# Refining a minibinder against a bacterial Cu-Zn superoxide dismutase

The target is a bacterial Cu-Zn superoxide dismutase: MILIAFAAVLLAQADAGAPAAAPATTTVNLIDAKNKAVGTAKLTQTAHGVLIAVDLHGLKPGMHAIHIHETAKCEPPAFKSAGGHDNPGKKQHGFMNAEGAHAGDLPNIEVPANGKVKAELLAHDETLEGADGLFAGDGSALVIHAKADDYKSQPAGDAGDRVACGLIQK

The starting design is a 76-residue minibinder: MLELIFNEEYGFLAAINEKTKRILIYFPNGNYVKFSYDDYTLEEAVELLRKRGYVIVAYLSEEDEEKVFKFLLKFQ

The predicted pose of the binder on its target:
Amino acid sequence: MILIAFAAVLLAQADAGAPAAAPATTTVNLIDAKNKAVGTAKLTQTAHGVLIAVDLHGLKPGMHAIHIHETAKCEPPAFKSAGGHDNPGKKQHGFMNAEGAHAGDLPNIEVPANGKVKAELLAHDETLEGADGLFAGDGSALVIHAKADDYKSQPAGDAGDRVACGLIQK
Amino acid sequence: MLELIFNEEYGFLAAINEKTKRILIYFPNGNYVKFSYDDYTLEEAVELLRKRGYVIVAYLSEEDEEKVFKFLLKFQ
């Protein structure tokens, strides 16, 4: 009778000892056109897309477009090396476009007068892992523009120059 | 004070949480941004949202923003 009780305890401990896997996460370090650090973005996989927590400084006040780009290259000053928006669905740009949006399209961020912003964005159409995920291949890039995304204009919402970039990698 | 208005033309929803001083902005595909307006008055934050073309659908004074967020996600 005593030996049966020990066996049940061991089986229960083995089953209870395995924690759920932590969600995939990465930290993006952003630089400006002069190769100076302008802060971070923490990306976390959720059941509803990728959560992006930005903590940025040294940006000009006002509205800035922010997008996920397809190529993991952040070559200053123009950051053209990051390529176009992440767009595996081959859609048009813009939340206000019936033929949109790119998976990499995100809401604008508002930068206060002191040039510092903390914000959380949900990228509903993104995933970190998988064949179309942000870690696929060499990864992807997070890009901040000089102006706001108008959510309509092709190919990038008339958002102006790329002013900050960071690599999204595993 | 809570009123949900869908604007099919714009599709942008904003909720202001006065207790936490946060603005929650929803987009048609379920994307959102949530940010603090600590450096603004409520009146300045409301004016900023109107100038940006957002439709303010809620003024939250309680910790209800998670319920509103979950509700809106169900319609994506």

The site on the target combines a strand, running from Lys118 to Ala123, with neighbouring loops that carry Phe95, Met96, Pro107, Glu110, His124 and Tyr151. However plausible they seem, all structures and binding effects here are computed, not measured. Each variant is made from the best design so far, called the working design, and compared with it.

## F27M

Binder Phe27, in strand 3, becomes a flexible methionine. Its contacts are unknown because the starting design cannot be placed reliably on the target. Which better describes this variant's prediction: a stronger binder or a weaker one?

A weaker one. It too lacks a reliable pose, so no contacts explain the result. The starting design stays.

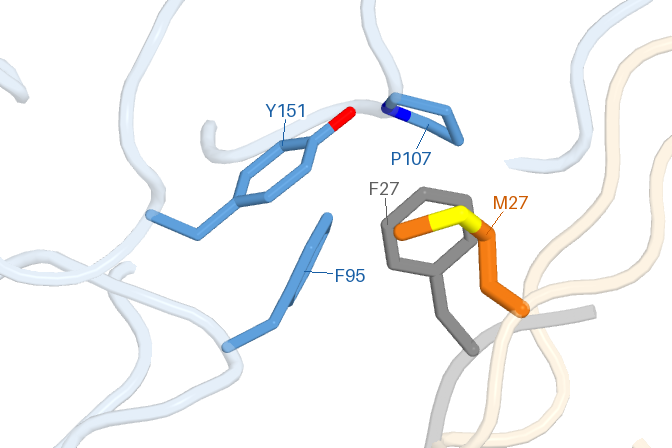
F27M near target Phe95, Pro107 and Tyr151, with the old side chain gray, the new one orange and target residues blue. Dashes in these pictures mark polar contacts in a single prediction; the discussion ignores those that don't recur across predictions.

## I5L

Binder Ile5, in strand 1 and likewise without known contacts, becomes its isomer leucine. What does I5L do to predicted binding?

It strengthens binding greatly, and the variant becomes the working design. The binder now has a defined pose, yet Leu5 makes no consistent contact with the target. Moving the side chain's branch point may improve the binder's own packing, though the contacts cannot establish this.

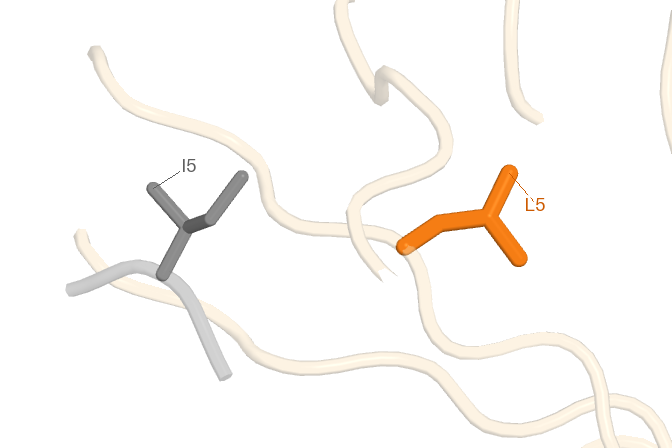
I5L, with no target residue close enough to be drawn.

## Y10D

Binder Tyr10, a loop residue resting against target Met96, becomes aspartate. Does Y10D sacrifice predicted binding strength?

Yes, strength is sacrificed, so Tyr10 stays. Asp10 still meets Met96, but the binder shifts. Such a short side chain probably offers the methionine too little surface.

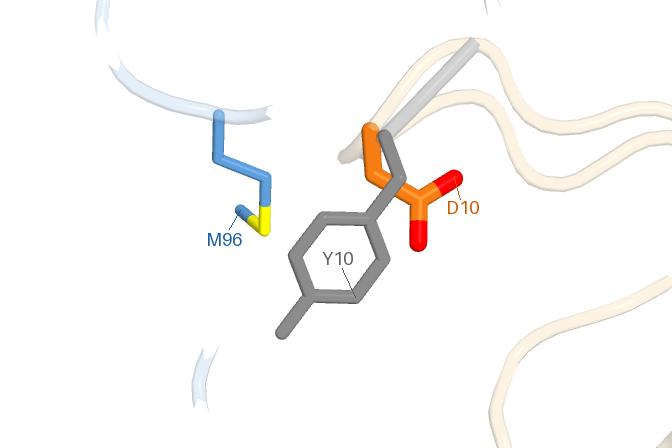
Y10D beside target Met96.

## F12E/L48Y

Binder Phe12, in strand 2, touches target Tyr151, while binder Leu48, in helix 1, touches target Glu110. Suppose they become glutamate and tyrosine, respectively. Is a poorer binder expected?

Yes, a far poorer one, with no dependable pose, and it is discarded. Replacing a nonpolar ring with a charge could spoil packing, or the bulkier tyrosine could crowd its neighbours. The pair does not separate these possibilities.

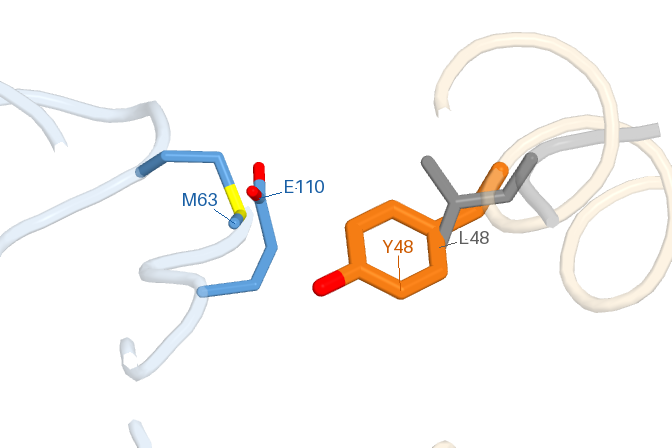
L48Y near target Met63 and Glu110.

## Y10V/G30T

Valine replaces binder Tyr10, which lies against target Met96. Threonine replaces binder Gly30, which grazes target Leu122 and His124 from strand 4. Is the modelled variant stronger or weaker than the working design?

Much weaker, and neither mutation is kept. The binder can no longer be placed with confidence. Valine may lack reach, or threonine may resist a backbone shape that glycine allows.

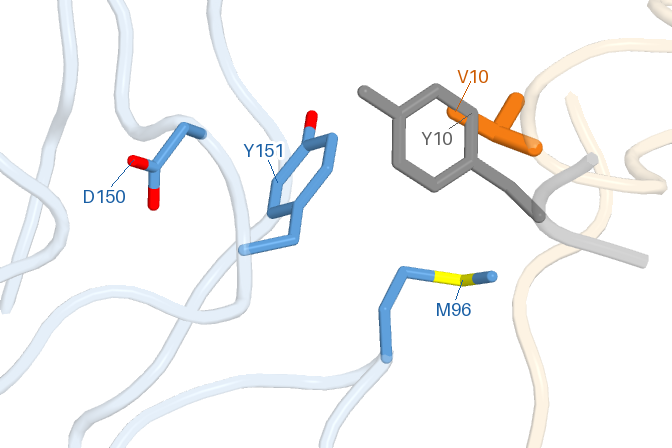
Y10V near target Met96, Asp150 and Tyr151.

## F27A/F69I

Binder Phe27, now touching target Phe95, Pro107 and Tyr151, shrinks to alanine. Binder Phe69, in helix 2 with no regular target partner, becomes isoleucine. What does the pair do to computed binding?

It strengthens binding, and both mutations are carried forward. Ala27 touches only Phe95, while binder Glu9 and Lys34 gain contacts with target Met96 and Glu120, respectively. Removing the ring may let the binder settle better, but this variant alone cannot credit either mutation.

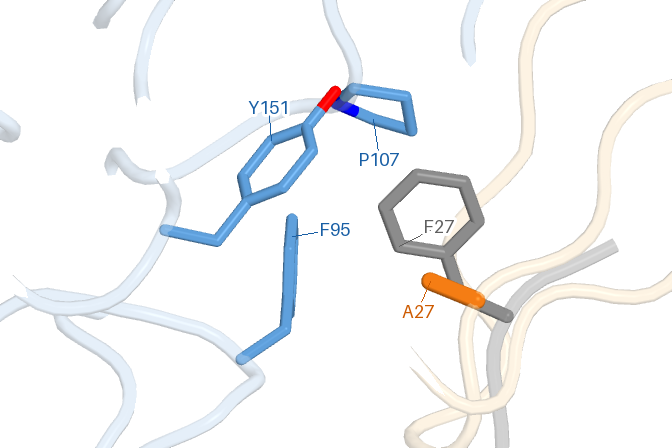
F27A with target Phe95, Pro107 and Tyr151.

## V33E

Binder Val33, in strand 4, nestles against target Pro107 and Leu121. Does changing it to glutamate sacrifice predicted strength?

Yes, a great deal, so valine stays. Glu33 keeps both neighbours and reaches target Ile109, but binder Lys34 loses its packing with target Glu120, as does binder Phe35 with target Glu110. The likely cost is burying a charge among nonpolar side chains, which cannot replace the water it gives up.

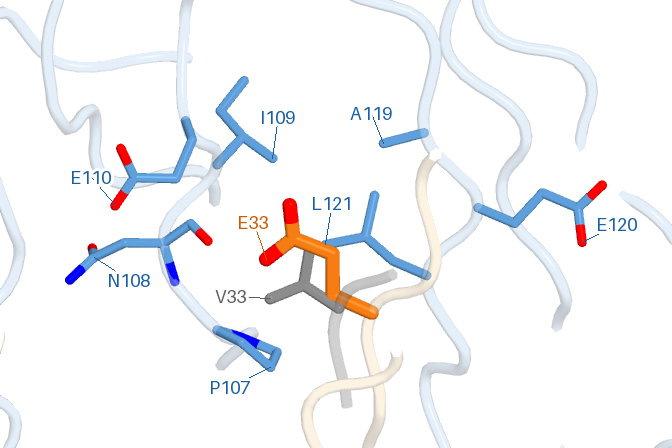
V33E among target residues including Pro107, Ile109 and Leu121.

## F12Y/Y32Q

Binder Phe12, against target Phe95 and Tyr151, gains a hydroxyl. Binder Tyr32, in strand 4, becomes glutamine; the tyrosine lies against target Leu122 and shares a backbone hydrogen bond with it. With both mutations present, is the binder predicted to be poorer?

Yes, far poorer, and the pair is dropped. No trustworthy pose remains. The hydroxyl may be awkward to bury, or losing the ring at 32 may loosen the pairing between strands.

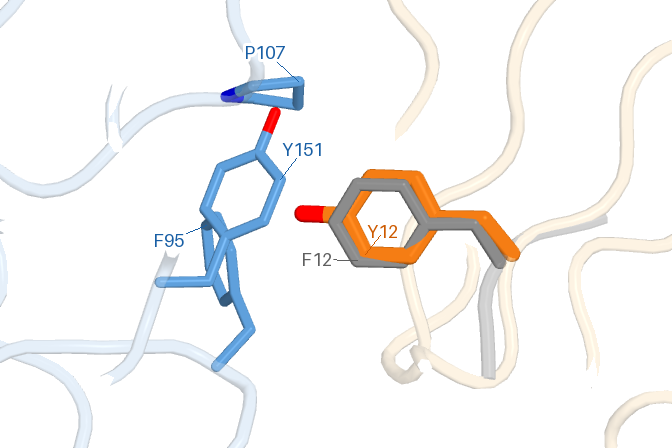
F12Y near target Phe95, Pro107 and Tyr151.

## Y26L

Binder Tyr26, in strand 3, has no lasting target contact and becomes leucine. Which better describes the prediction: stronger binding or weaker?

Neither; it is about equivalent, and Tyr26 stays. The pose changes, with Leu26 meeting target Phe6 and Leu10, and binder Leu13 meeting target Leu3 and Phe6. These contacts with the target's greasy N-terminal stretch apparently bring no net benefit.

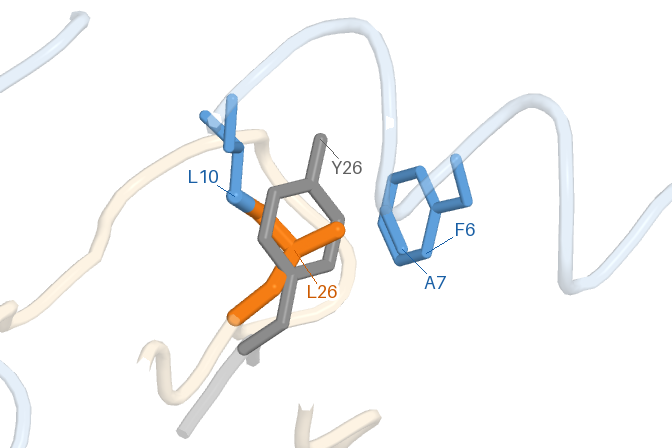
Y26L with target Phe6, Ala7 and Leu10.

## F12M

Binder Phe12, touching target Phe95 and Tyr151, becomes methionine. What does F12M do to modelled binding?

Nothing notable; binding holds steady, and the working design is unchanged. Met12 keeps both partners. Binder Pro28 picks up target Phe95, while binder Glu9 leaves target Met96. A sizeable nonpolar side chain seems sufficient here, even without a ring.

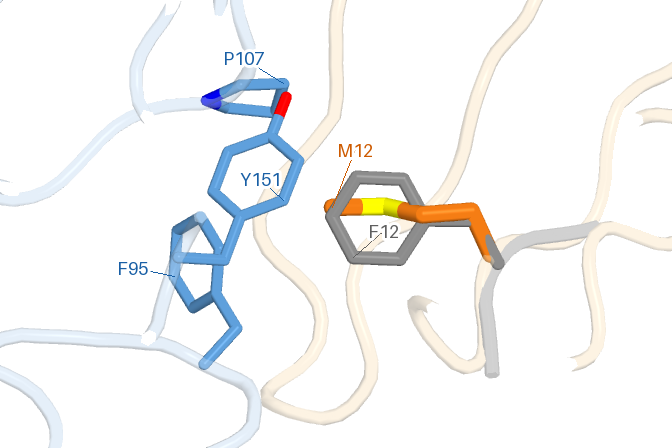
F12M with target Phe95, Pro107 and Tyr151.

## N31E/F75H

Binder Asn31, in strand 4, touches target Phe95, Pro107 and Ala123 and hydrogen-bonds to the target backbone at Asp105 and His124. It becomes glutamate, while binder Phe75, in helix 2 with no stable target contact, becomes histidine. Is predicted strength sacrificed?

Yes, severely. The pose becomes uncertain, and the variant is set aside. Glutamate's charged side chain cannot donate hydrogen bonds as asparagine's amide does, which is a plausible cause, although His75 could also disturb the binder's fold.

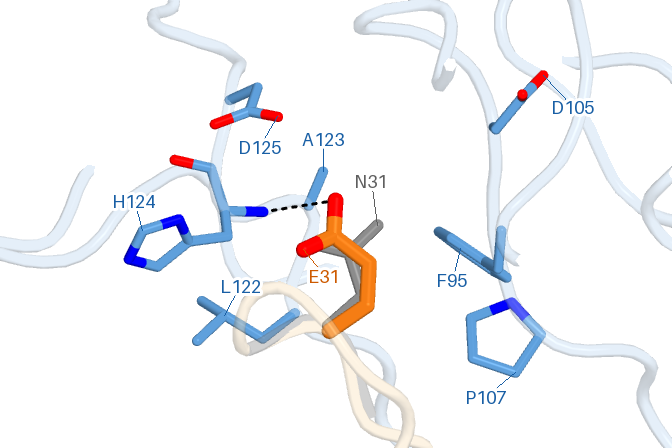
N31E among target residues including Phe95, Asp105, Pro107 and His124.

## L48H

Binder Leu48 leans on target Glu110. Suppose histidine takes its place. Does the computed binding become poorer?

No, it is about as good as before, and Leu48 stays. The histidine keeps the contact and adds a hydrogen bond to Glu110, but the pose moves, separating binder Glu9 from target Met96 and binder Phe35 from Glu110. The gain and losses may cancel.

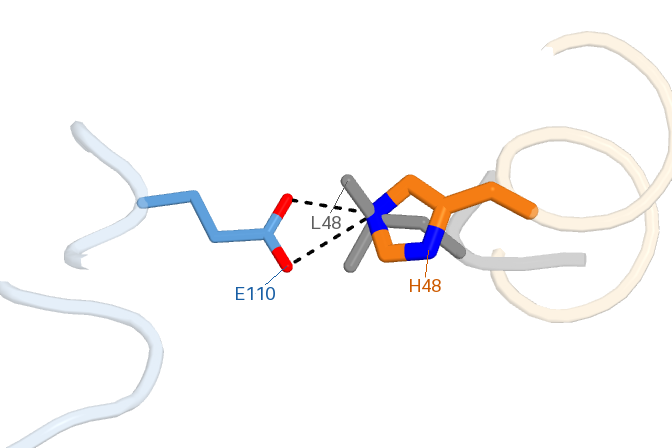
L48H beside target Glu110.

## Y10E/F75L

Binder Tyr10, now against target Met96 and Tyr151, becomes glutamate. Binder Phe75, still without a regular target partner, becomes leucine. Is the expected result a stronger binder or a weaker one?

Neither; the two designs are comparable, and the mutations are not adopted. Glu10 keeps both contacts. Set beside Y10D, this suggests that reach matters more than charge here, although the second mutation clouds the comparison.

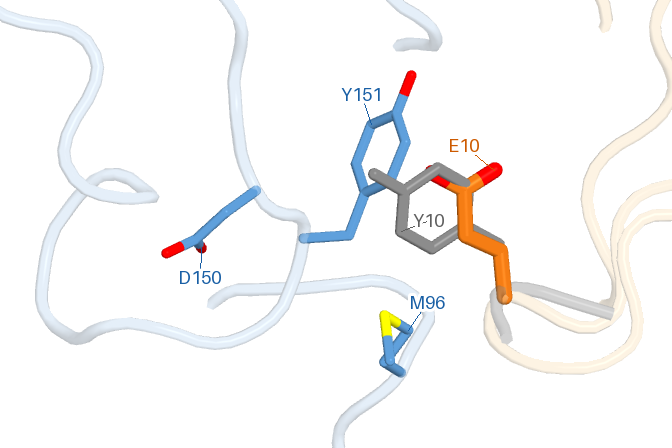
Y10E near target Met96, Asp150 and Tyr151.

## R22Q/N29W

Binder Arg22, in strand 3 with no persistent target contact, becomes glutamine. Binder Asn29, a loop residue touching target Phe95, becomes tryptophan. What does this do to predicted binding?

It strengthens binding, and both mutations join the working design. Trp29 covers target Phe95, Gly100 and Ala101, and its backbone hydrogen-bonds to target His124. Binder Pro28 also meets Phe95. In exchange, binder Glu9 leaves target Met96, and binder Asn31 loses target Asp105 and Pro107. A broad ring plausibly suits the small residues of this target loop, but its effect is not isolated from R22Q.

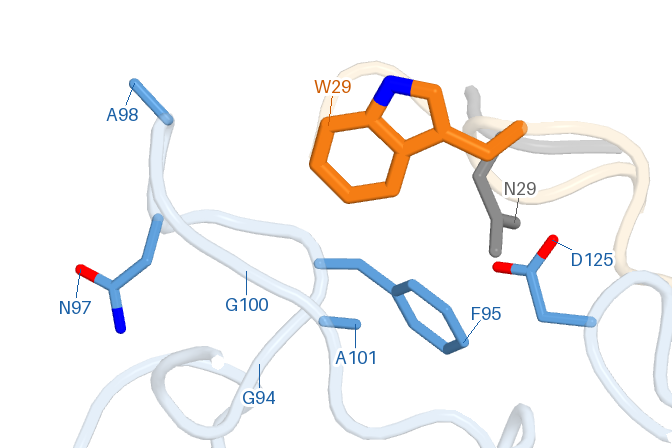
N29W near target residues including Phe95, Gly100 and Ala101.

## F12M on top of R22Q/N29W

Binder Phe12 still lies against target Phe95 and Tyr151 in the updated design. Does methionine sacrifice modelled strength in this setting?

No, strength is preserved. Met12 again holds both partners, supporting the idea that nonpolar bulk is what counts. With no clear gain, Phe12 stays.

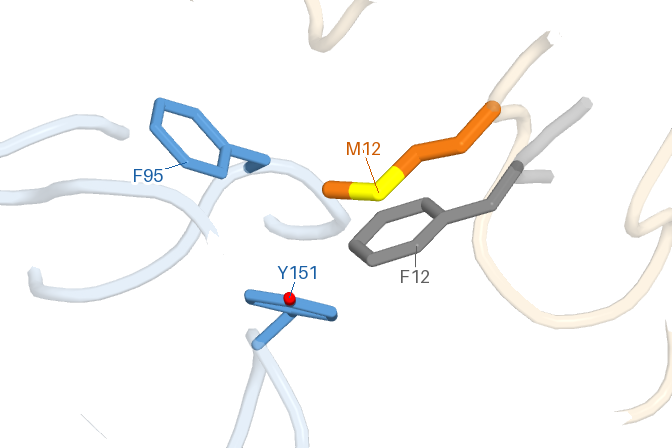
F12M with target Phe95 and Tyr151.

## Y32V

Binder Tyr32 holds target Leu122 through packing and a backbone hydrogen bond. Suppose it becomes valine, a residue common in strands. Is a poorer binder predicted?

Yes, a much poorer one, so Tyr32 stays. Val32 loses the hydrogen bond and only brushes target residues 120 to 122. As the pose shifts, binder Phe12, Ala27 and Pro28 all leave target Phe95, and new contacts with target Tyr151, Pro107 and Ile109 do not compensate. The tyrosine side chain probably helps keep the two backbones aligned.

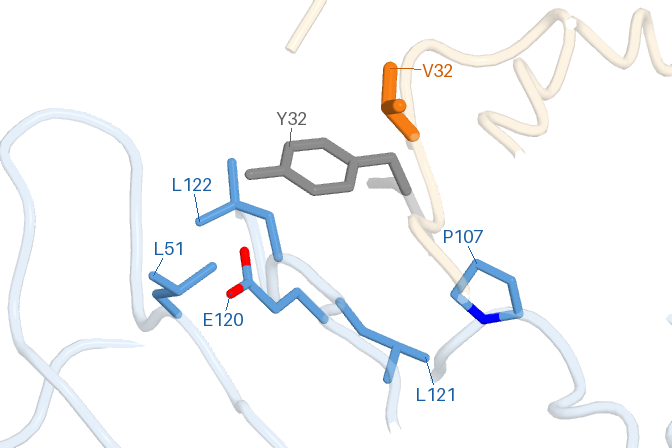
Y32V near target residues including Glu120, Leu121 and Leu122.

## F12M/Y26L

Methionine replaces binder Phe12, the partner of target Phe95 and Tyr151, and leucine replaces binder Tyr26, which has no consistent partner. Which better describes the modelled combination: stronger or weaker?

Neither; it is roughly level with the working design, which stays. Met12 keeps its contacts and Leu26 reaches target Ala7 and Leu10, while binder Tyr10 loses target Met96. Touching the N-terminal stretch again seems to add little.

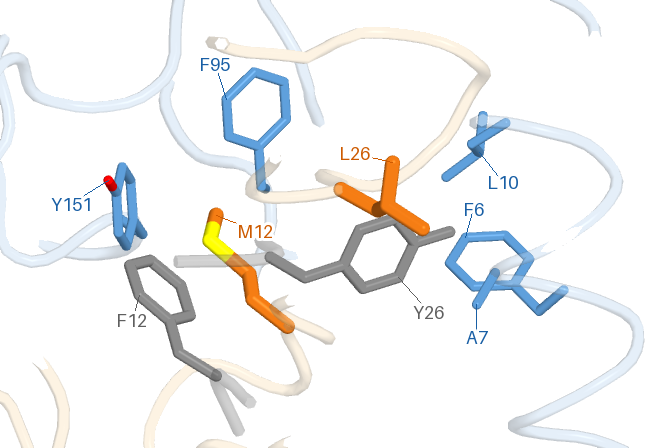
F12M/Y26L with target Phe6, Ala7, Leu10, Phe95 and Tyr151.

## A27F

Binder Ala27, touching target Phe95, returns to phenylalanine. What does A27F do to predicted binding?

It weakens binding sharply, so alanine stays. The ring touches target Phe95, Pro107 and Tyr151, but binder Phe12 trades Phe95 for target Met96, and binder Tyr40 meets target Pro112. The extra bulk probably crowds the patch. This single mutation shows that alanine is preferred here and suggests that F27A contributed to the earlier gain.

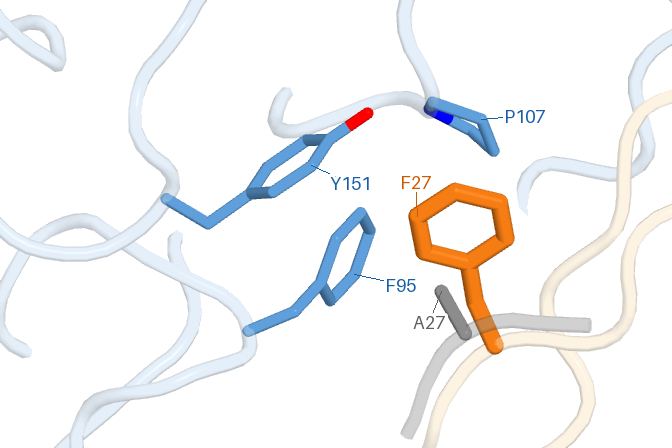
A27F with target Phe95, Pro107 and Tyr151.

## What this target wants from a binder

The best design overall carries I5L/R22Q/F27A/N29W/F69I. It is predicted to bind far better than the starting design, with a confidently modelled interface.

Its sequence is: MLELLFNEEYGFLAAINEKTKQILIYAPWGNYVKFSYDDYTLEEAVELLRKRGYVIVAYLSEEDEEKVIKFLLKFQ

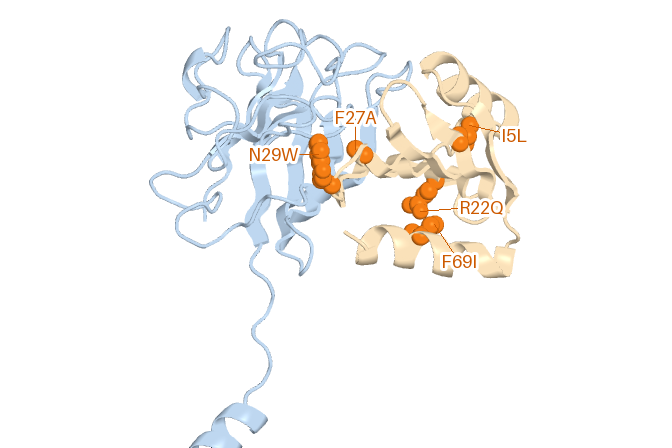
The whole final complex, with the target pale blue, the binder pale orange and side chains that differ from the start as orange spheres.

The predictions favor a binder whose strand 4 pairs with the target's strand. Binder Tyr32 and Lys34 form backbone hydrogen bonds with target Leu122 and Glu120, and Lys34 adds a salt bridge to Glu120. Tyrosine is preferred over valine at 32, and nonpolar valine over glutamate at 33. Binder Asn31, bonded to the backbone of target His124, appears worth keeping.

Around target Phe95 and Tyr151, the predictions favor a small alanine at binder position 27, phenylalanine or methionine at 12, and probably a broad ring at 29. Position 10 seems to need enough length to cover target Met96. Target Glu110 is met by binder Phe35, by Leu48, where histidine does about as well, and by a salt bridge from Arg52, although positions 35 and 52 are untested. Leucine is strongly favored over isoleucine at binder position 5, presumably for an indirect reason.

The predictions argue against a negative charge at 33, a bulky ring at 27, a short aspartate at 10 and the loss of Tyr32. They also give no automatic reward for extra contacts, so a side chain is best judged by how the whole interface fits around it.